How a nanobody's side chains meet a bacterial ferritin

The target is ferritin, from bacteria, and the binder is a nanobody; residues are numbered straight along each chain.

Target sequence: MASEAMIKKLNSQLNKEFFSSNLYLQMCAWCSHNGLEGAAAFLKTHAAEEKMHMDKFFTFIDELGGLPIIGKLEAPGTEYKNISDMMDQILAHEKFITKSIHELADAAWEERDHAVYNFLQWFISEQHEEETLFRSLIDKLKLVGADNKQGLFLIDRELGQMAAAEAAAPAE
Starting nanobody: QVQLVESGGGLVQPGGRLRLSCAASGFSFSNFYAQWYRQSPGTERELVAAIAAIKSRTDYGDSVKGRFTISRDNAKTTVYLEMNSLKPEDTATYYCSANADRGQYWGRGTQVTVSS

This is the structural model for those sequences.
Amino acid sequence: MASEAMIKKLNSQLNKEFFSSNLYLQMCAWCSHNGLEGAAAFLKTHAAEEKMHMDKFFTFIDELGGLPIIGKLEAPGTEYKNISDMMDQILAHEKFITKSIHELADAAWEERDHAVYNFLQWFISEQHEEETLFRSLIDKLKLVGADNKQGLFLIDRELGQMAAAEAAAPAE
Amino acid sequence: QVQLVESGGGLVQPGGRLRLSCAASGFSFSNFYAQWYRQSPGTERELVAAIAAIKSRTDYGDSVKGRFTISRDNAKTTVYLEMNSLKPEDTATYYCSANADRGQYWGRGTQVTVSS
């Protein structure tokens, strides 16, 4: 069974996933306020995905016989220079989450808690995909250039199309 | 599609040895955590050995530590279980498992029988 220390670490990660959901929802609001409706839809979809990540931790902690605990969540930032700045902040945040997941997996291994280590493999794969996605978007923004309004319109449209495709896909 | 195929099981005398192989296909070998489990009739499946996806760290069930060795050949996408000093209580169906692509996958198992 999972140790008290492991349950505490799982709860810490639960709250980081919850913060990620709030962060992407706040970014959705910023995008909409600034006329980037495609990006807003994309980030709203990602906010929902991060909530699902939090729900996975919540359910798993409960299954282990631990108490899922919603802790204090920091307010996400409300000011961004532009969409490129926002995407840079997203990738940095995802890298922080990836590191946190890897540290949690290392702790599970050290405790010989293979049930927890197994649970975390889903997130390790998910973080690889998340980092790849946002690196790709950042590369496209670099190709377009920050001052290319026509190019930014096309990227915003692409983000909206990605959001629509996600809504049509079967739940995983 | 992910597939895991075990081989190398069989009948062996006490004190003998066997090498089990688990050939994996359909996913990146650098991204999978692999395990060997075993199950005897009427018992729960128990962890025998595990090898981490990163750093190739290993862990073993207490009853097999020192006798069994798990290893991986990334070029062949294959996981091995070297079983030495086999005992009748090691008799079981041995299953390979791997975690990749947001799923846990299982082989069909290979029988190991340790009998005089």
């Amino acid at each position: 069974m999972a140790s008290e220390a492991m349950i505490k670490k799982l709860n810490s990660q639960l709250n980081k996933e919850f913060f990620s959901s709030n962060l992407y929802l706040q970014m959705c609001a910023w995008c909409s306020h600034n006329g980037l409706e495609g990006a807003a839809a994309f980030l709203k979809t990602h906010a929902a995905e991060e909530k699902m990540h939090m729900d996975k931790f919540f359910t798993f902690i409960d299954e282990l016989g631990g108490l899922p605990i919603i802790g204090k969540l920091e307010a996400p930032g409300t000011e961004y220079k532009n969409i490129s700045d926002m995407m840079d902040q997203i990738l940095a945040h995802e890298k922080f989450i990836t590191k946190s997941i890897h540290e949690l997996a290392d702790a599970a291994w050290e405790e010989r808690d293979h049930a927890v280590y197994n649970f975390l493999q889903w997130f390790i794969s998910e973080q690889h995909e998340e980092e790849t996605l946002f690196r790709s978007l950042i590369d496209k923004l670099k190709l377009v250039g920050a001052d290319n309004k026509q190019g930014l319109f096309l990227i915003d449209r692409e983000l909206g199309q990605m959001a629509a495709a996600e809504a049509a896909a079967p739940a995983e | 599609q992910v597939q895991l195929v075990e081989s190398g099981g069989g009948l062996v005398q006490p004190g003998g040895r066997l090498r089990l192989s688990c050939a994996a296909s359909g996913f990146s070998f650098s991204n999978f955590y692999a395990q060997w489990y075993r199950q005897s009739p009427g018992t729960e499946r128990e962890l025998v050995a595990a090898i981490a996806a990163i750093k190739s760290r290993t862990d073993y069930g207490d009853s097999v530590k020192g006798r069994f060795t798990i290893s991986r050949d990334n070029a062949k996408t294959t996981v091995y279980l070297e079983m030495n000093s086999l005992k009748p209580e090691d008799t079981a169906t041995y299953y390979c498992s791997a975690n990749a692509d947001r799923g846990q996958y299982w082989g069909r198992g290979t029988q190991v029988t340790v009998s005089s």

Everything below, structures and binding effects alike, was computed by scoring interfaces that a model had generated, and none of it was measured.

The first design carried two substitutions in the binder's CDR2, R57Y and D59E. In the starting nanobody, R57 formed a salt bridge with the target's D106 and lay against W109. Two positions along, D59 paired with the target's R112 through a salt bridge, hydrogen-bonded to H114 and packed against both. With the two changes together, predicted affinity was much lower, and the starting design remained the parent. The model no longer settled on a reliable placement, so no new contacts can be read for Y57 or E59. A likely factor is that tyrosine has no positive charge to set against D106, though the pair was not separated here.

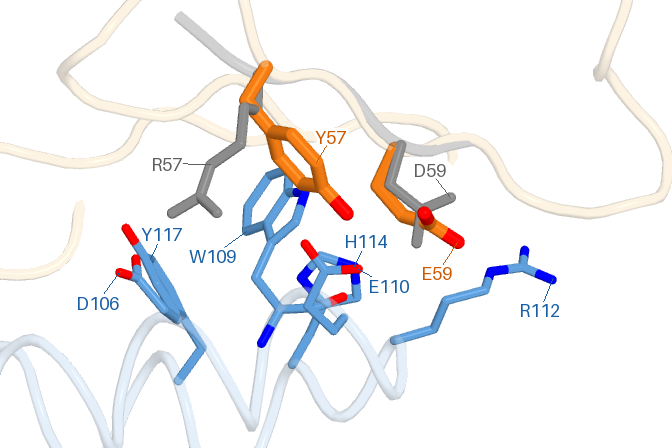
Close-up of R57Y and D59E laid onto the earlier design's pose, with the old side chains in gray, the new ones in orange and the target's D106, W109, E110, R112, H114 and Y117 in blue. The close-ups each come from a single predicted structure, whose polar contacts are dashed; only those that persist from model to model count as bonds in the text.

Next came Y33H in CDR1 together with A50L in CDR2. The binder's Y33 was a busy residue: it packed against the target's W109, Y117, N118 and Q121 and hydrogen-bonded to H114. A50 was a small neighbor resting on W109. Computed binding went down, clearly but not drastically, and the parent stayed in place. Neither H33 nor L50 could be positioned with confidence. Histidine offers less surface than tyrosine, and leucine is bulkier than alanine, so either change may have disturbed the fit around W109.

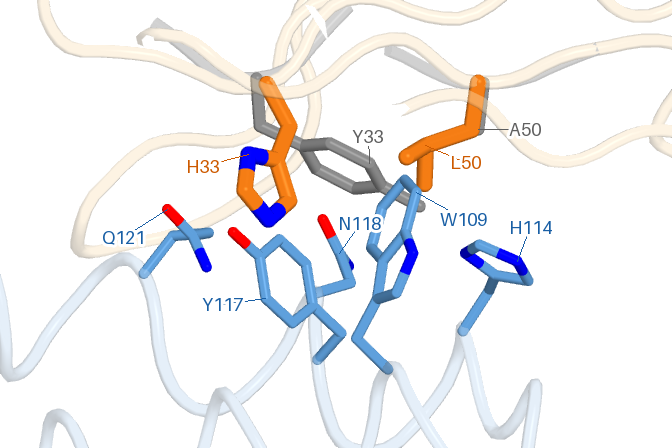
Close-up of Y33H and A50L laid onto the earlier design's pose, with the target's W109, H114, Y117, N118 and Q121.

The third design paired A50P with R102S. A50 was again the small side chain against the target's W109. R102, in the binder's CDR3, reached a different patch, where it packed on W122 and E126 and made salt bridges with E126 and E129. The prediction fell a long way, leaving the parent unchanged, and the modelled interface was too uncertain to show what P50 or S102 touched. Serine is short and uncharged, so it could not replace arginine's pairing with two acids. How much the proline contributed is unknown.

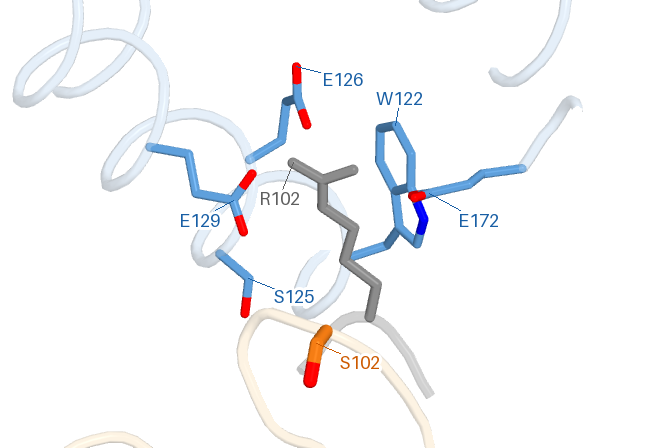
Close-up of R102S laid onto the earlier design's pose, with the target's W122, S125, E126, E129 and E172.

A single substitution followed, A52K. Alanine 52 sits in the binder's CDR2 and, like A50, packed against the target's W109. Predicted affinity was much lower with lysine there, so the parent was kept. No dependable position emerged for K52. The probable reason is size: lysine is far longer than alanine, and the space beside W109 had been filled by a single methyl group.

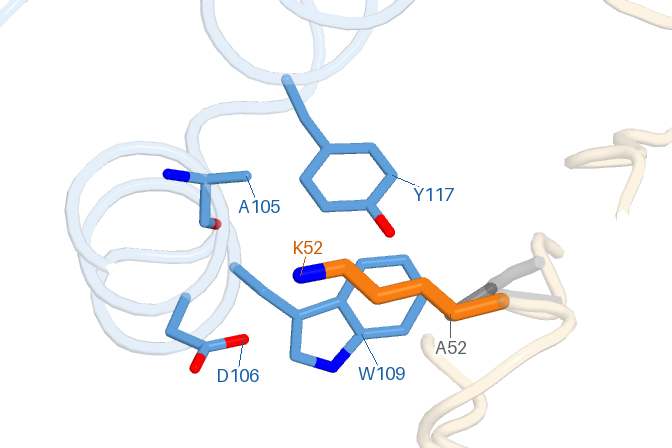
Close-up of A52K laid onto the earlier design's pose, with the target's A105, D106, W109 and Y117.

D59I then changed one CDR2 residue by itself. The parent's D59 held the target's R112 by a salt bridge and H114 by a hydrogen bond, while packing on both. Computed binding dropped sharply, and D59 stayed. The model gave no trustworthy contacts for I59. Here the chemistry is simple: isoleucine has neither the charge to pair with R112 nor a polar group to bond with H114.

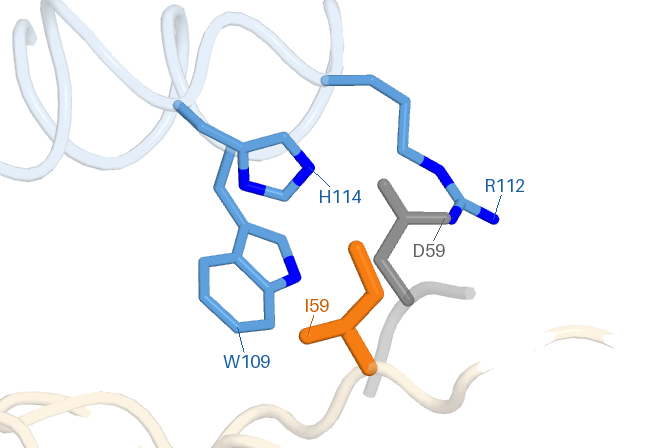
Close-up of D59I, with the target's W109, R112 and H114.

The sixth design combined three substitutions: Y33N in CDR1, A50Q in CDR2 and D101W in CDR3. Y33 and A50 had the contacts already described, centered on the target's W109, while the binder's D101 only grazed S125. Together the three gave a much lower predicted affinity, and the parent was retained. None of the new side chains could be placed reliably. Asparagine lacks the aromatic ring that Y33 laid against the target, which may account for part of the loss, but the individual shares cannot be told apart.

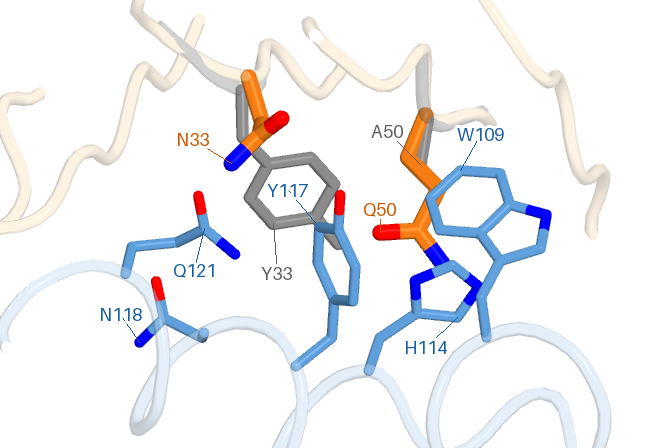
Close-up of Y33N and A50Q laid onto the earlier design's pose, with the target's W109, H114, Y117, N118 and Q121.

A50G tested position 50 alone. The only thing removed was the methyl group that the binder's alanine rested on the target's W109. Predicted affinity was lower, by a plain margin, and A50 stayed in the parent. The model was again unsure of the arrangement around G50. Losing that small greasy contact is one plausible cause; glycine also makes a backbone more flexible, which could loosen the loop.

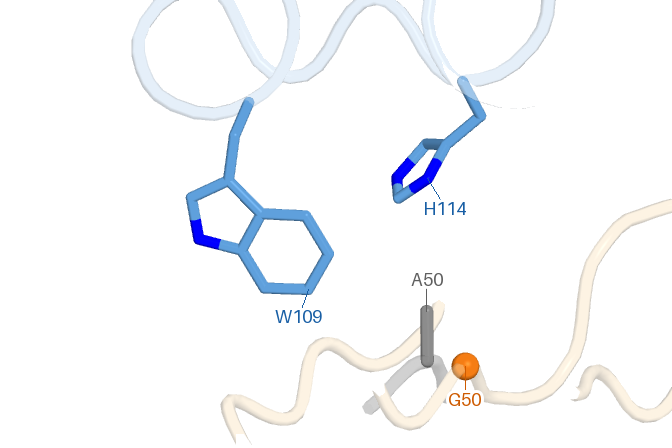
Close-up of A50G, with the target's W109 and H114.

A53P was another lone CDR2 substitution. The binder's A53 had only a fleeting contact with the target's Y117. This time computed binding went up, a plain gain, and A53P was carried forward into a new parent. P53 now packed against Y117. Elsewhere, the binder's K65 no longer sat near the target's R112, a pairing of two positive charges. Proline's larger nonpolar surface suits an aromatic neighbor, which is probably the main benefit.

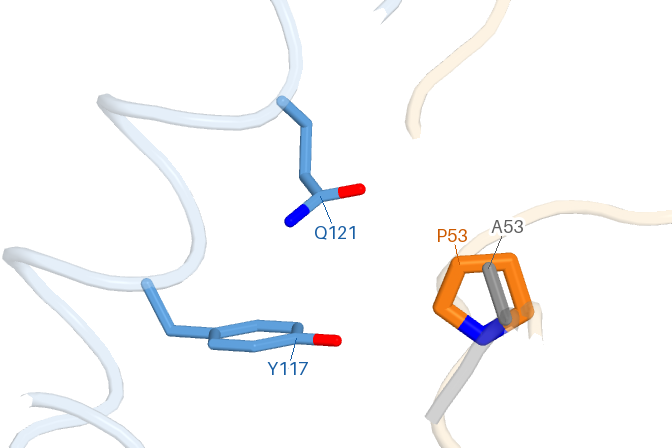
Close-up of A53P, with the target's Y117 and Q121.

On this new parent, A52K returned, now joined by R102Y. A52 still packed on the target's W109. R102 lay against W122 and kept its salt bridges with E126 and E129. The pair brought predicted affinity far down, so the parent carrying P53 stood. Neither K52 nor Y102 had a position worth trusting. A52K had already been costly by itself, so it may explain much of this result; tyrosine, being uncharged, also could not pair with the two glutamates.

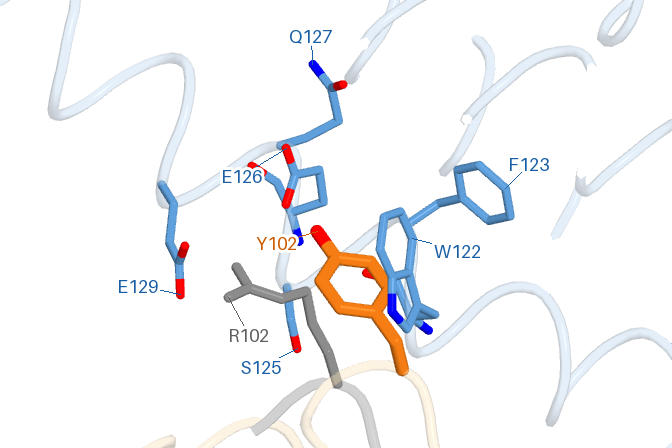
Close-up of R102Y laid onto the earlier design's pose, with the target's W122, F123, S125, E126, Q127 and E129.

The next design changed two neighbors in CDR3, A100D and D101G. In the parent, neither the binder's A100 nor its D101 held a steady contact with the target. Predicted affinity was much higher, and both substitutions were carried forward. D100 still had no lasting contact, whereas G101 came lightly against the target's Q121, W122 and S125. Glycine has no side chain to hold the loop away, so a closer approach is a reasonable guess, but the two changes arrived together and their effects were not yet separated.

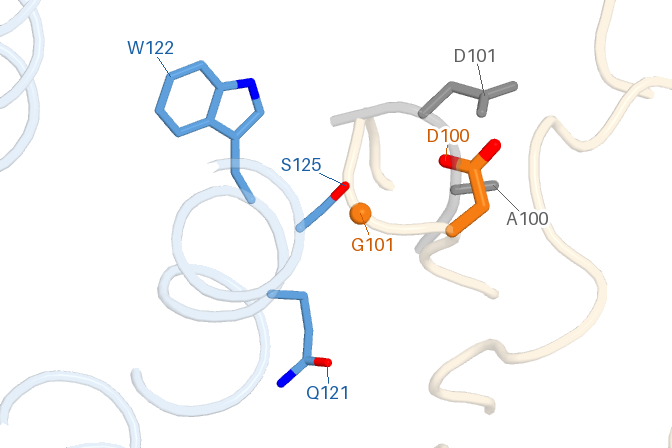
Close-up of D101G and A100D, with the old binder laid onto the new pose and the target's Q121, W122 and S125.

R57Y and D59E were then tried again, now in the improved parent. The binder's R57 still bridged to the target's D106 and packed on W109, and D59 still engaged R112 and H114. As before, computed binding fell heavily, and the parent was unchanged. The new side chains had no reliable placement. The gains in CDR3 did not compensate for this pair, which fits the idea that a charge facing D106 matters, although D59E may share the blame.

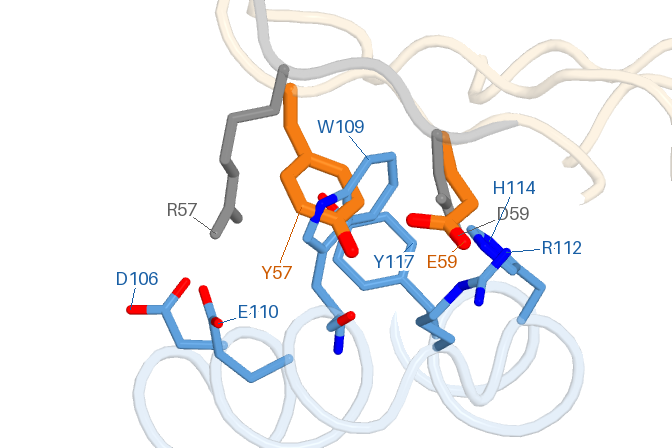
Close-up of D59E and R57Y laid onto the earlier design's pose, with the target's D106, W109, E110, R112, H114 and Y117.

I54D altered a CDR2 residue that had no steady contact with the target. Even so, predicted affinity was much lower, and I54 was kept. The model could not settle the interface around D54. Contacts with the target do not explain this result. One possibility is that swapping a greasy side chain for a charged one disturbed the loop itself, whose neighbors do touch the target.

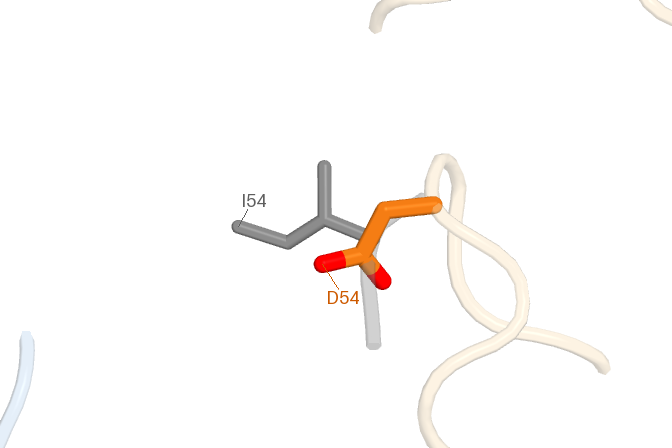
Close-up of I54D laid onto the earlier design's pose, with no target residue close enough to be drawn.

G101D put the original aspartate back into CDR3 while leaving D100 in place. The parent's G101 lightly touched the target's Q121, W122 and S125. Predicted affinity went far down, and glycine stayed. No firm contacts could be assigned to D101. This isolates one half of the earlier pair: with D100 present, the model strongly favored glycine at 101. The likely reason is that aspartate adds bulk and charge where the loop comes close to the target.

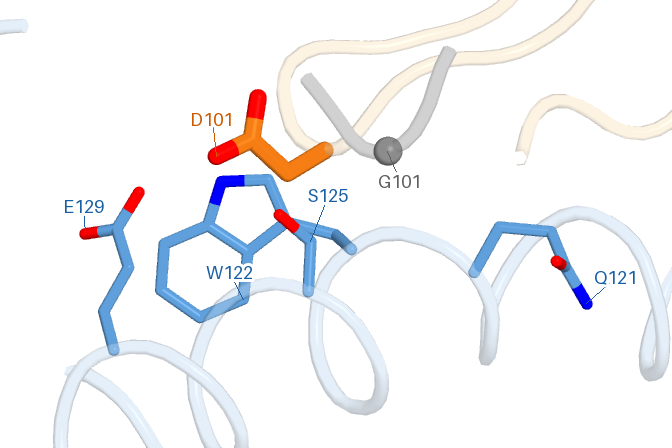
Close-up of G101D laid onto the earlier design's pose, with the target's Q121, W122, S125 and E129.

Three substitutions came next, one in each CDR: Y33H, D59L and Q104W. Y33 packed on the target's W109, Y117, N118 and Q121 and bonded to H114; D59 held R112 and H114; Q104 hydrogen-bonded to N118 and packed on it. The combined result was a steep fall in computed binding, with no change of parent. The modelled contacts of all three newcomers were unreliable. Leucine cannot form a salt bridge with R112, and D59I had already been costly alone, but the other two changes cannot be cleared or blamed.

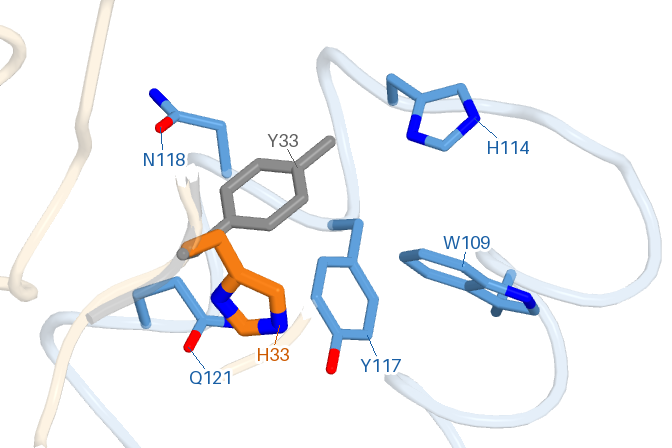
Close-up of Y33H laid onto the earlier design's pose, with the target's W109, H114, Y117, N118 and Q121.

T58R placed a long, positive side chain between the binder's R57 and D59. T58 had made only a light contact with the target's W109. Predicted affinity was essentially unchanged, and the substitution was not carried forward. R58 touched W109 just as lightly as threonine had. With no new partner found for the added charge, a flat result is unsurprising.

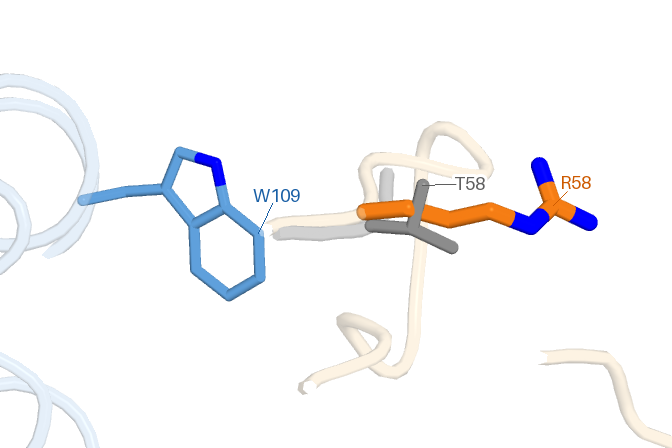
Close-up of T58R, with the target's W109.

The following design held K55R and R57Q in CDR2 and Q104F in CDR3. The binder's K55 had no steady partner on the target. R57 bridged to D106 and packed on W109, and Q104 bonded to N118. Predicted affinity was much lower, and the parent held. None of the three replacements could be placed with confidence. Glutamine is polar but uncharged, so the salt bridge with D106 could not survive; phenylalanine likewise has no polar group for N118. Either loss might matter, and this design does not say which dominated.

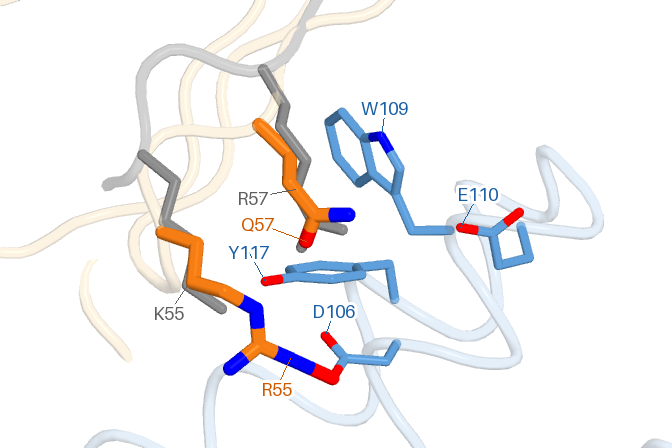
Close-up of R57Q and K55R, with the target's D106, W109, E110 and Y117.

Another triple followed: F29S in CDR1, S56G in CDR2 and R102K in CDR3. Neither F29 nor S56 had a steady contact with the target, while R102 made salt bridges with E126 and E129. Computed binding rose plainly, and all three substitutions were carried forward. S29 and G56 remained without steady partners. K102 kept the bridge to E129 but not the one to E126, while the binder's unchanged R57 added a bridge to the target's E110. Lysine preserves the positive charge, yet the contacts do not show which substitution produced the gain.

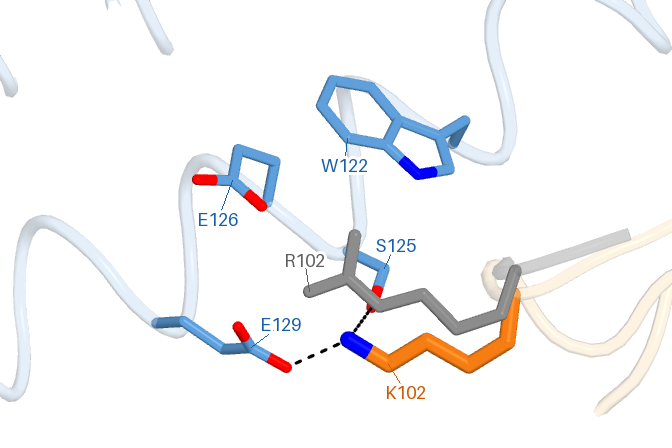
Close-up of R102K, with the target's W122, S125, E126 and E129.

S28T made a small change in CDR1, adding one methyl group to a binder residue with no steady target contact. Predicted affinity stayed about level, and serine was kept. T28 found no steady contact either, consistent with a position that has little direct role in the interface.

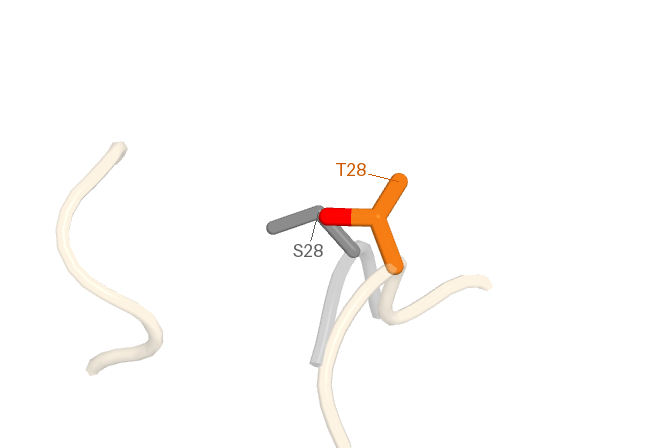
Close-up of S28T, with no target residue close enough to be drawn.

The best design overall was therefore the one that gained F29S, S56G and R102K on top of A53P, A100D and D101G. Its predicted affinity was much higher than the starting nanobody's, and its modelled interface was a confident one.

Final nanobody: QVQLVESGGGLVQPGGRLRLSCAASGFSSSNFYAQWYRQSPGTERELVAAIAPIKGRTDYGDSVKGRFTISRDNAKTTVYLEMNSLKPEDTATYYCSANDGKGQYWGRGTQVTVSS

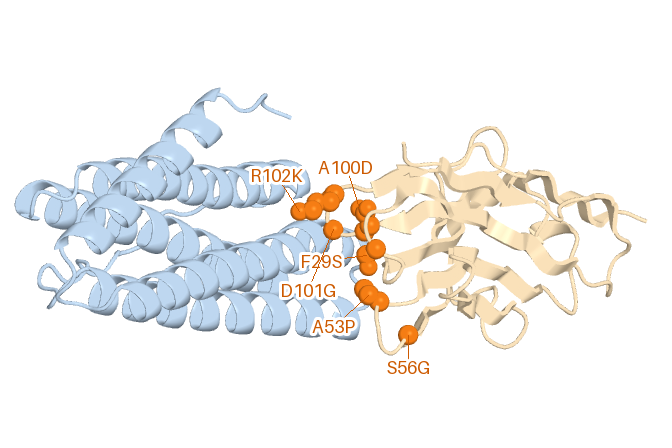
The whole final complex, with the target in pale blue, the binder in pale orange and the side chains that differ from the start as orange spheres.

What does this target want from a binder? The predictions favor a nanobody that surrounds W109 with closely fitted side chains and matches the charges around it. At position 59, aspartate is the clearest requirement: it pairs with the target's R112 and bonds to H114, and greasy isoleucine was costly by itself. Position 57 favors arginine, facing D106 and, in the final model, E110. Its uncharged replacements all appeared in losing designs, though always with other changes.

Against W109, small is favored. Lysine at 52 was costly alone, and at 50 even glycine was worse than alanine, while larger residues there appeared only in losing combinations. Position 50 was not retested later, and the final model no longer lists it as a contact. Position 33 seems to want tyrosine's broad ring and polar group, but histidine and asparagine were never tried there alone. Proline at 53 is favored for its packing on Y117.

In CDR3, the predictions favor glycine at 101, at least beside D100, and a positive residue at 102 near E129. Serine and tyrosine at 102 came only in losing pairs, and lysine's own contribution remains unseparated. Glutamine at 104 bonds to N118, and large aromatics there did poorly in company. N99, which also bonds to N118, and Y60 and D62, which both hold R112, were never varied, so keeping them is the cautious choice.

The things to avoid are bulk pressed against W109, the loss of charges that face D106, R112 or E129, and an acid at position 54, which was costly even without a target contact to lose.